# Nanobody substitutions against a Pseudomonas Knr4/Smi1-like protein

The target was a Knr4/Smi1-like domain-containing protein from Pseudomonas.

Target sequence: MNFFIKIENRQNFTYPKEFINTISTTPPIDIEPWWFIVFEEGDVNSWYDTLKKLYPKRELIPFAKFNANDDIACFDGDDNSGNPKVLIIHAYASEGWEHHGSYNNFSEWLTKAIKTHQEWEEEE

Starting nanobody, numbered sequentially: EVQLLESGGGEVQPGGSLRLSCAASGFTFSDAIMSWYRQAPGKQREWVSVISFSGSNGYAESVKGRFTISRDNAKNTLYLQMSSLRAEDTAVYYCTSQVVEVAGVLTNRKYWGQGTLVTVKP

Predicted structure:
Amino acid sequence: MNFFIKIENRQNFTYPKEFINTISTTPPIDIEPWWFIVFEEGDVNSWYDTLKKLYPKRELIPFAKFNANDDIACFDGDDNSGNPKVLIIHAYASEGWEHHGSYNNFSEWLTKAIKTHQEWEEEE
Amino acid sequence: EVQLLESGGGEVQPGGSLRLSCAASGFTFSDAIMSWYRQAPGKQREWVSVISFSGSNGYAESVKGRFTISRDNAKNTLYLQMSSLRAEDTAVYYCTSQVVEVAGVLTNRKYWGQGTLVTVKP
Repeated sequence: MNFFIKIENRQNFTYPKEFINTISTTPPIDIEPWWFIVFEEGDVNSWYDTLKKLYPKRELIPFAKFNANDDIACFDGDDNSGNPKVLIIHAYASEGWEHHGSYNNFSEWLTKAIKTHQEWEEEE
Repeated sequence: EVQLLESGGGEVQPGGSLRLSCAASGFTFSDAIMSWYRQAPGKQREWVSVISFSGSNGYAESVKGRFTISRDNAKNTLYLQMSSLRAEDTAVYYCTSQVVEVAGVLTNRKYWGQGTLVTVKP
């Protein structure tokens, strides 16, 4: 299973350190209803190719998906800062309607995902 | 050994303020995700707030706007500044950590302190 896109596809893109640390834990972090792509199934490169076909004007680097819908959390692959913006993409939406939100970086997305997970557990 | 030691609890009047501290040891504090939970008598433990290693944070809706989480990585200390306290804030407050490096191994095991009691008197 290849969790990362091949570096030759993105010359200047760097995964943020906090993302690497978060996906490397034993046991894995539980952030249901969000799931990191590598933990469930699918090849991150397969999702990268799908999103590129659907939204060719974007460089989307997918890393997580939301349970029971088509929302995909993606790094903005055109953000070369080493702490890229996160875009929430509703996959298979008509081009121009796919953008469902953004976060300034992975840390902001992660704290929201943790809050959503806590609320989800409290509802049962 | 991971240790989390809460302090700063006490009795306070409604509308008052308290600052909780959590001293951490036994792991790389600056890389950890830190949280506060609370448990009122007879109730389930509930999440209060989270802070990432970079300072991004989140709050339960019941405390948003009244509580502020912060961290001081130089002192290995997590804080919770509580203001506009209400009777429903009465609880034992717990510091937690996750995504911690212990003995060179990254773990997502959640570690807990022993708690500090906050009582908001009528």

All structures were computed, and each effect came from comparing modelled interfaces rather than from measurement.

## 1. Glutamine 98 to tyrosine

In the starting design, the first reference, Gln98 of CDR3 only grazed target Ile29. Predicted affinity decreased with tyrosine. The mutant could not be placed reliably, perhaps because the ring needed more room than the site offered.

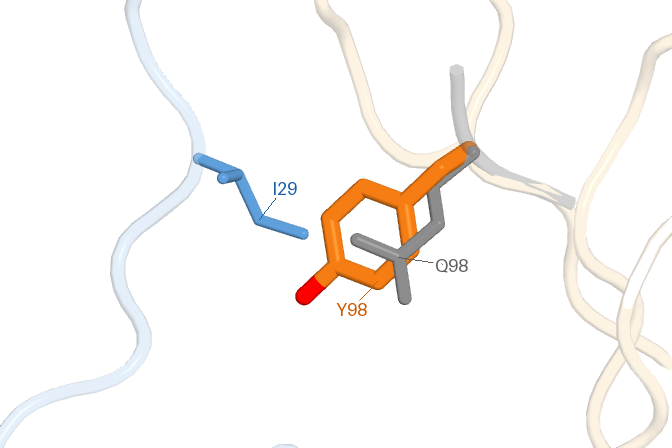
Glutamine 98 (gray) to tyrosine (orange), overlaid on the reference pose beside target Ile29 (blue). Only one of the repeated predictions is pictured each time, with dashes for its possible hydrogen bonds; the description keeps to bonds found in a majority of the models.

## 2. Phenylalanine 53 to asparagine

Phe53 of CDR2 rested against the target's helical Glu18. This mutant scored below the reference. Its pose was uncertain, but asparagine may have been too short to preserve that packing.

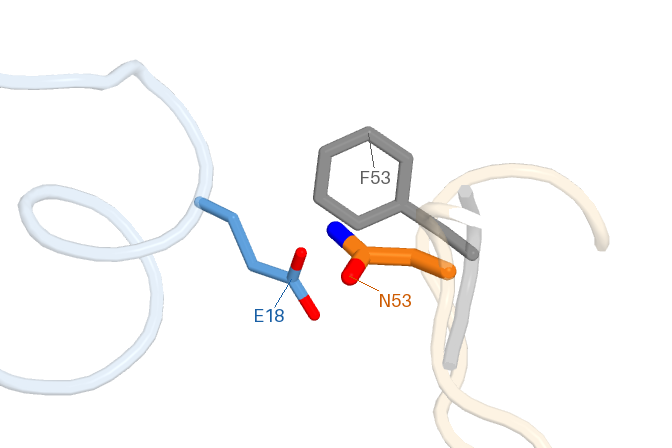
Phenylalanine 53 to asparagine, overlaid on the reference pose beside target Glu18.

## 3. Serine 54 to arginine

Ser54 of CDR2 hydrogen-bonded to Ser107 on a target helix. Arginine was predicted to diminish binding. No dependable pose emerged, and such a long side chain probably could not reproduce serine's close-range bond.

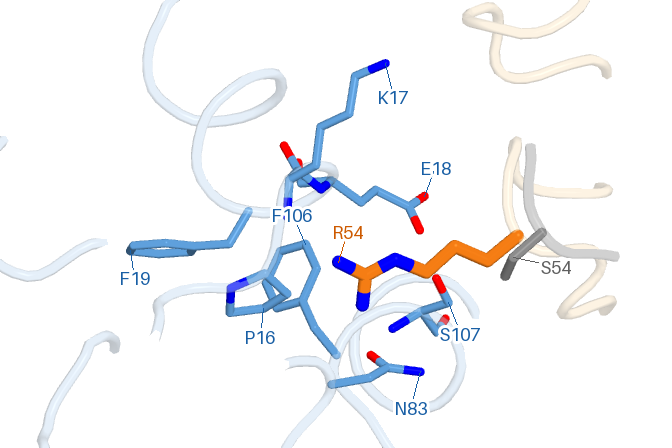
Serine 54 to arginine, overlaid on the reference pose near target Lys17, Glu18 and Ser107.

## 4. Isoleucine 33 to tyrosine

Ile33 of CDR1 made a hydrophobic contact with target Ile114. The substitution decreased predicted affinity and left the pose unresolved. A larger ring with a polar tip plausibly fitted poorly where two aliphatic side chains had met.

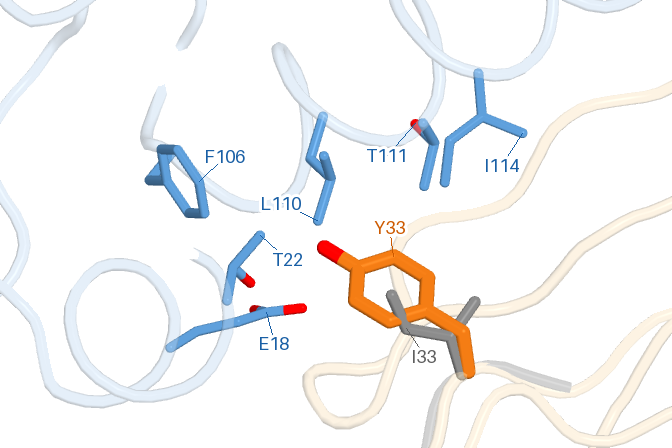
Isoleucine 33 to tyrosine, overlaid on the reference pose near target Leu110, Thr111 and Ile114.

## 5. Aspartate 31 to threonine

Asp31 of CDR1 formed a salt bridge with target Lys17. The mutant scored above the reference and replaced it. Thr31 only brushed target Asn21, but binder Phe53 gained a backbone hydrogen bond to target Glu18. Shedding the charge may have let the neighbouring loop settle near that glutamate, outweighing the lost salt bridge.

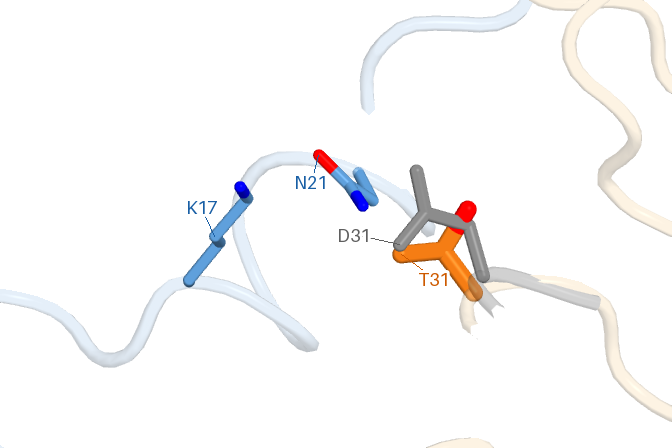
Aspartate 31 to threonine, with target Lys17 and Asn21.

## 6. Glutamine 98 to aspartate

Binder Gln98 still made only marginal contact with target Ile29. With aspartate, predicted affinity decreased sharply, and no reliable pose was found. So light a contact did not explain why both replacements hurt; glutamine may have supported the shape of CDR3.

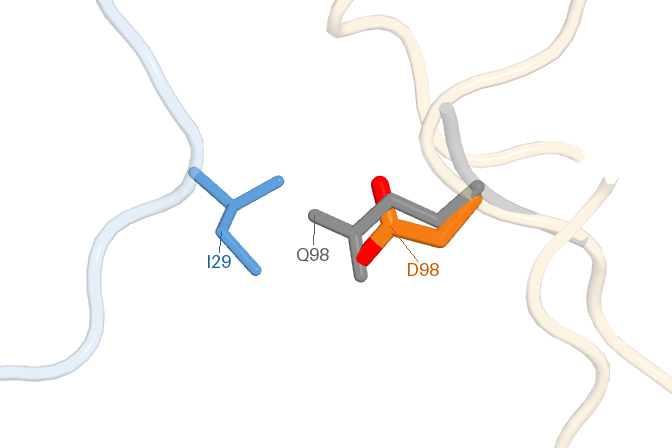
Glutamine 98 to aspartate, overlaid on the reference pose beside target Ile29.

## 7. Threonine 31 to methionine and serine 54 to asparagine

Binder Thr31 grazed target Asn21, while binder Ser54 hydrogen-bonded to target Ser107. The double mutant scored far below the reference and had no trustworthy pose. Disturbing the serine's bond was a plausible cause, though neither substitution was tested alone.

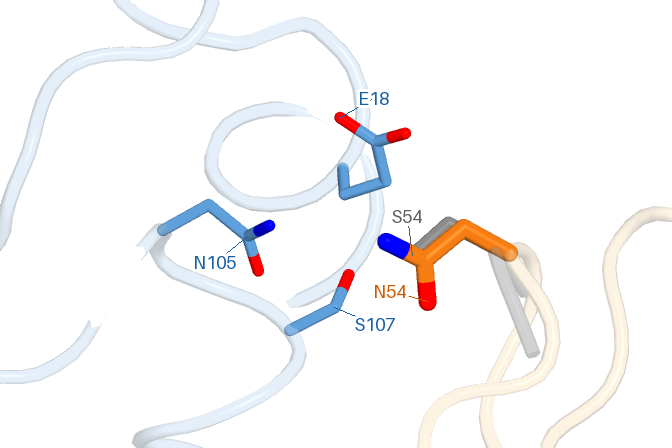
Serine 54 to asparagine, with target Glu18, Asn105 and Ser107.

## 8. Valine 50 to leucine

Val50 of CDR2 sat against target Thr111 and Ile114. Leucine was predicted to diminish binding greatly. The complex could not be modelled with confidence, suggesting that this spot against the helix was too snug for an extra carbon and different branching.

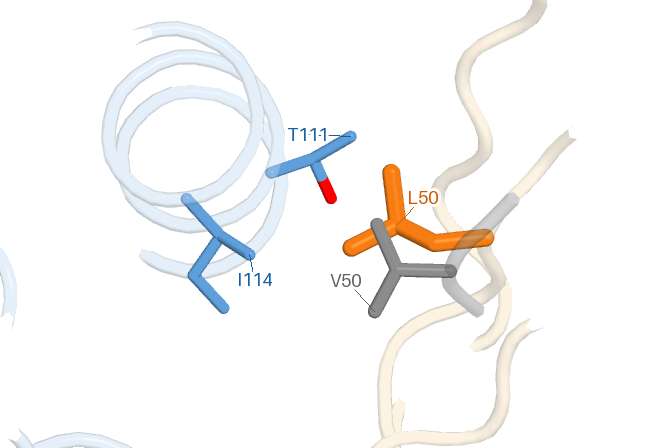
Valine 50 to leucine, with target Thr111 and Ile114.

## 9. Phenylalanine 53 to glutamine and arginine 109 to glutamate

Binder Phe53 lay against target Lys17 and Glu18, with a backbone hydrogen bond to the latter; Arg109 of CDR3 had no lasting target contact. Predicted affinity increased, and both substitutions joined Thr31 in the reference.

Gln53 still leaned on target Glu18, Glu109 found no steady partner, and binder Trp47 gained a backbone hydrogen bond to target Glu122. Glutamine may have supplied reach that asparagine lacked, but the gain could not be assigned to either substitution.

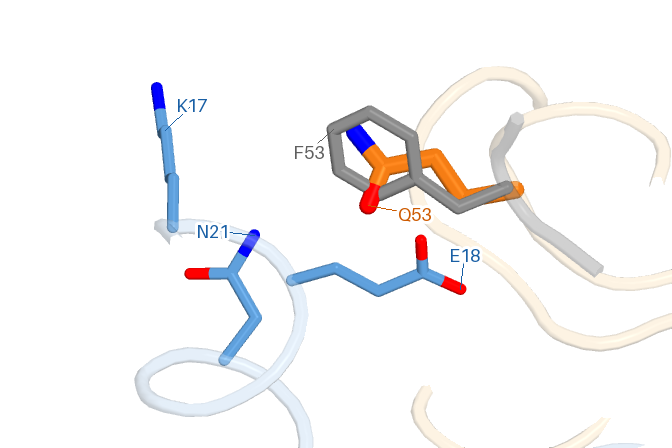
Phenylalanine 53 to glutamine, with target Lys17, Glu18 and Asn21.

## 10. Serine 54 to lysine

Binder Ser54 now hydrogen-bonded to both Glu18 and Ser107 of the target. The lysine mutant scored far below the reference, without a credible pose. Although lysine could in principle pair with the glutamate, a compact hydroxyl apparently suited the space between the two helices better.

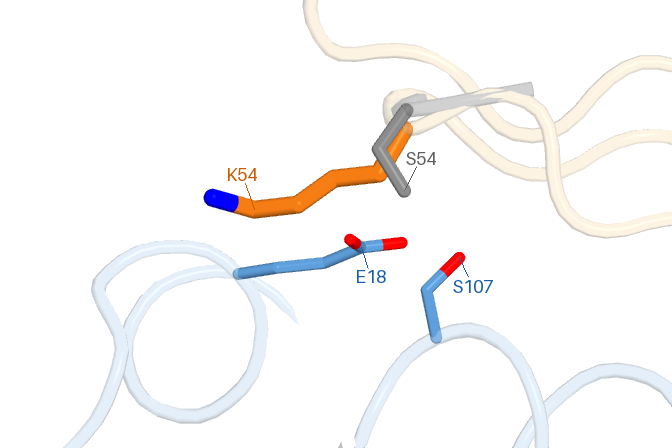
Serine 54 to lysine, overlaid on the reference pose with target Glu18 and Ser107.

## 11. Glycine 58 to glutamate

Gly58 of CDR2 scarcely reached target Thr111. Glutamate was predicted to boost binding and was carried forward. It packed against target Thr111, Lys112 and Lys115 and formed a salt bridge with Lys115, while binder Asn57 lost its backbone hydrogen bond to Thr111. The benefit probably came from covering helix surface that glycine had left bare.

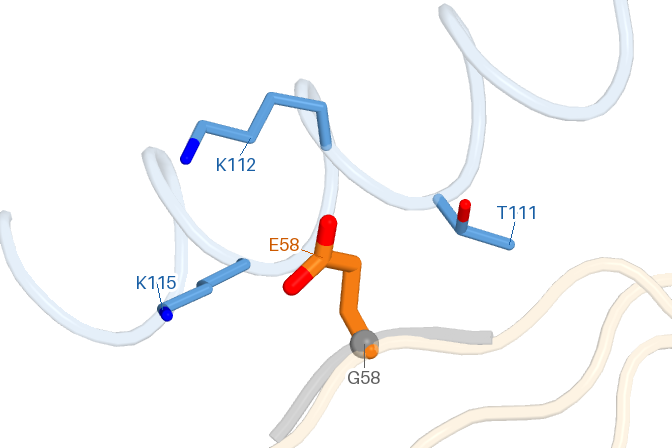
Glycine 58 to glutamate, with target Thr111, Lys112 and Lys115.

## 12. Serine 52 to glycine and asparagine 57 to threonine

In CDR2, Ser52 hydrogen-bonded to target Ser107, and Asn57 skimmed target Thr111. The mutant scored about level with the reference, which was kept.

Both new residues touched the target only lightly. Binder Ser54 and Ser56 gained hydrogen bonds with target Ser107 involving backbone atoms, and binder Ile33 reached target Leu110. Binder Ser54 lost its bond to target Glu18, however, and binder Val50 and Ser56 lost some packing. These shifts may have cancelled out.

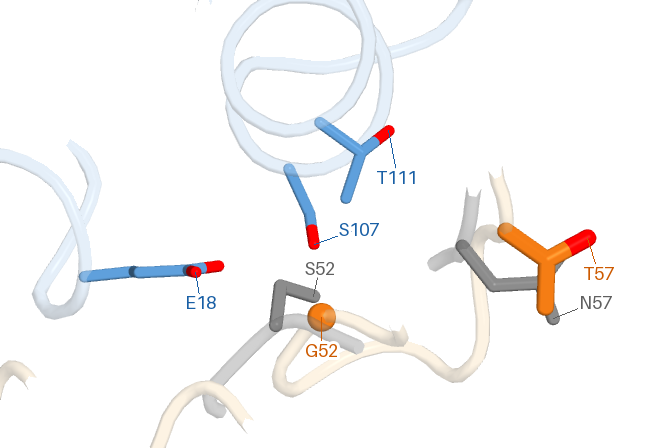
Serine 52 to glycine and asparagine 57 to threonine, with target Glu18, Ser107 and Thr111.

## 13. Serine 56 to leucine

Ser56 of CDR2 nestled against target Ser107 and Glu108, hydrogen-bonding to the former. Predicted affinity decreased with leucine.

Leu56 kept the packing but not the bond. Binder Ser54 also lost both its hydrogen bonds, and binder Val50 its contact with target Thr111. New CDR3 contacts with target Thr25 and Thr26 apparently could not offset the disrupted polar network.

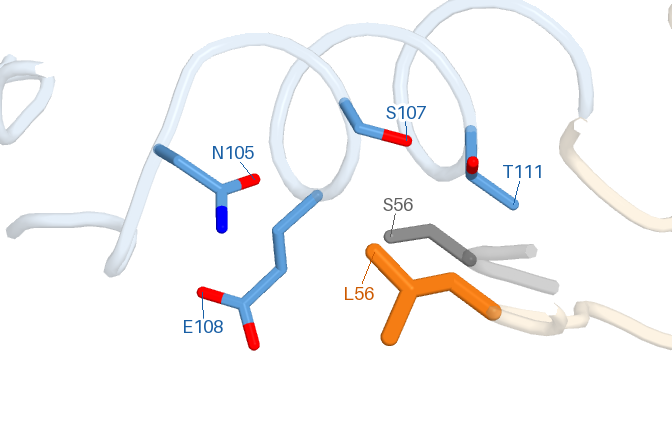
Serine 56 to leucine, with target Asn105, Ser107, Glu108 and Thr111.

## 14. Asparagine 108 to tyrosine

Asn108 of CDR3 contacted Thr25 and Ile29 in a target loop and hydrogen-bonded to that loop's backbone at Pro28. Predicted affinity was essentially unchanged, so the reference stayed.

Tyr108 lay against target Pro27, Ile29 and Asp30 and bonded to the target backbone at Thr26 and Asp30. Binder Leu106 also gained contacts with target Thr25 and Thr26. The loop seemed to accept either arrangement about equally.

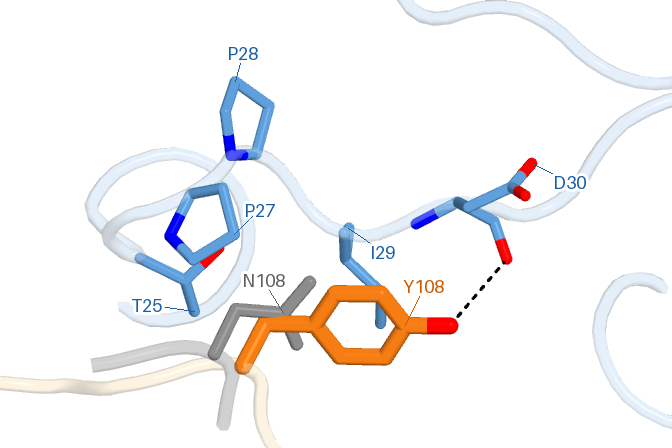
Asparagine 108 to tyrosine, with target Thr25, Pro27, Pro28, Ile29 and Asp30.

## 15. Serine 54 to lysine and asparagine 57 to histidine

Binder Ser54 bridged target Glu18 and Ser107, while binder Asn57 lightly touched target Thr111. Together the substitutions were predicted to diminish binding severely, and the pose was unreliable. Lysine alone had done similar harm, so it probably accounted for the loss.

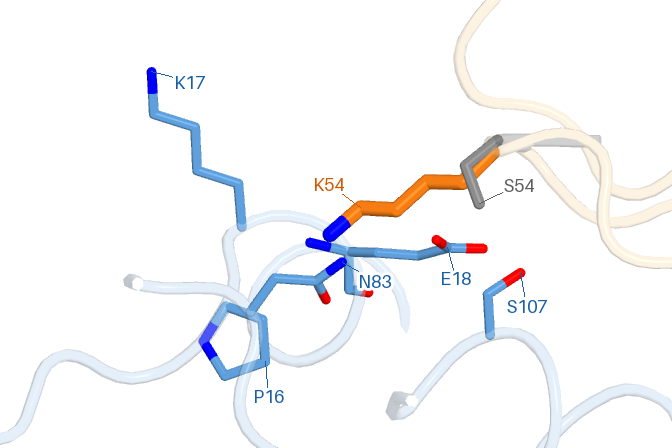
Serine 54 to lysine, overlaid on the reference pose near target Lys17, Glu18 and Ser107.

## 16. Glutamate 58 to asparagine

Binder Glu58 covered target Thr111, Lys112 and Lys115, forming a salt bridge with the last. The mutant scored on a par with the reference and was not carried forward.

Asn58 still packed against target Thr111 and Lys115. Binder Asn57 regained its backbone bond to Thr111, and CDR3 traded a bond to target Pro28 for contacts with target Thr25 and Thr26. The salt bridge thus appeared dispensable.

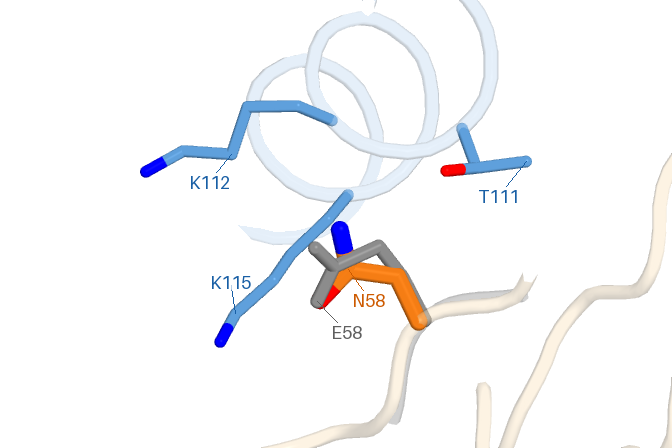
Glutamate 58 to asparagine, with target Thr111, Lys112 and Lys115.

## The final design and what the target favored

The best design carried aspartate 31 to threonine, phenylalanine 53 to glutamine, glycine 58 to glutamate and arginine 109 to glutamate. It scored far above the start, with a confidently predicted interface.

Final sequence: EVQLLESGGGEVQPGGSLRLSCAASGFTFSTAIMSWYRQAPGKQREWVSVISQSGSNEYAESVKGRFTISRDNAKNTLYLQMSSLRAEDTAVYYCTSQVVEVAGVLTNEKYWGQGTLVTVKP

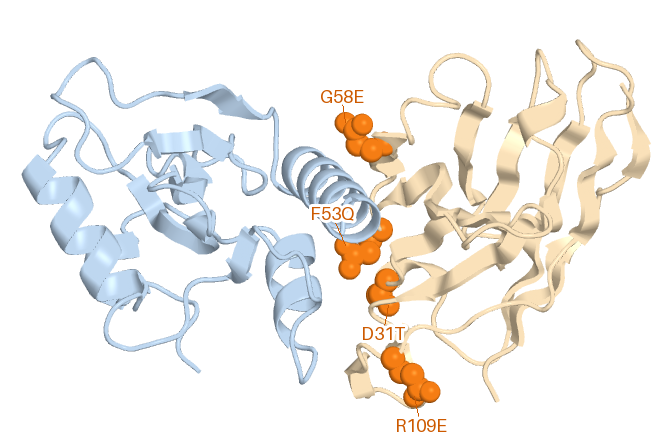
The final complex, with the target pale blue, the binder pale orange and side chains that differ from the start as orange spheres.

The predictions favored small polar CDR2 side chains around target Glu18 and Ser107, above all the hydrogen-bonding Ser54 and Ser56. Beside them, compact aliphatic Ile33 and Val50 suited the patch around target Ile114. At binder position 58, glutamate or asparagine served about equally, apparently by packing along the helix. Threonine was preferred to aspartate at 31, and glutamine was favored at 53, at least alongside Glu109.

In CDR3, the predictions favored keeping Gln98 and accepted asparagine or tyrosine at 108. Binder Tyr37, Trp47, Tyr59 and Glu61 between them engaged target Lys115, Gln118 and Glu122, and binder Val99 met target Thr25, but none of these was varied.

The substitutions to avoid, by these predictions, were long cationic side chains at binder position 54, leucine at 56, extra bulk at 33 or 50, asparagine at 53, and tyrosine or aspartate at 98.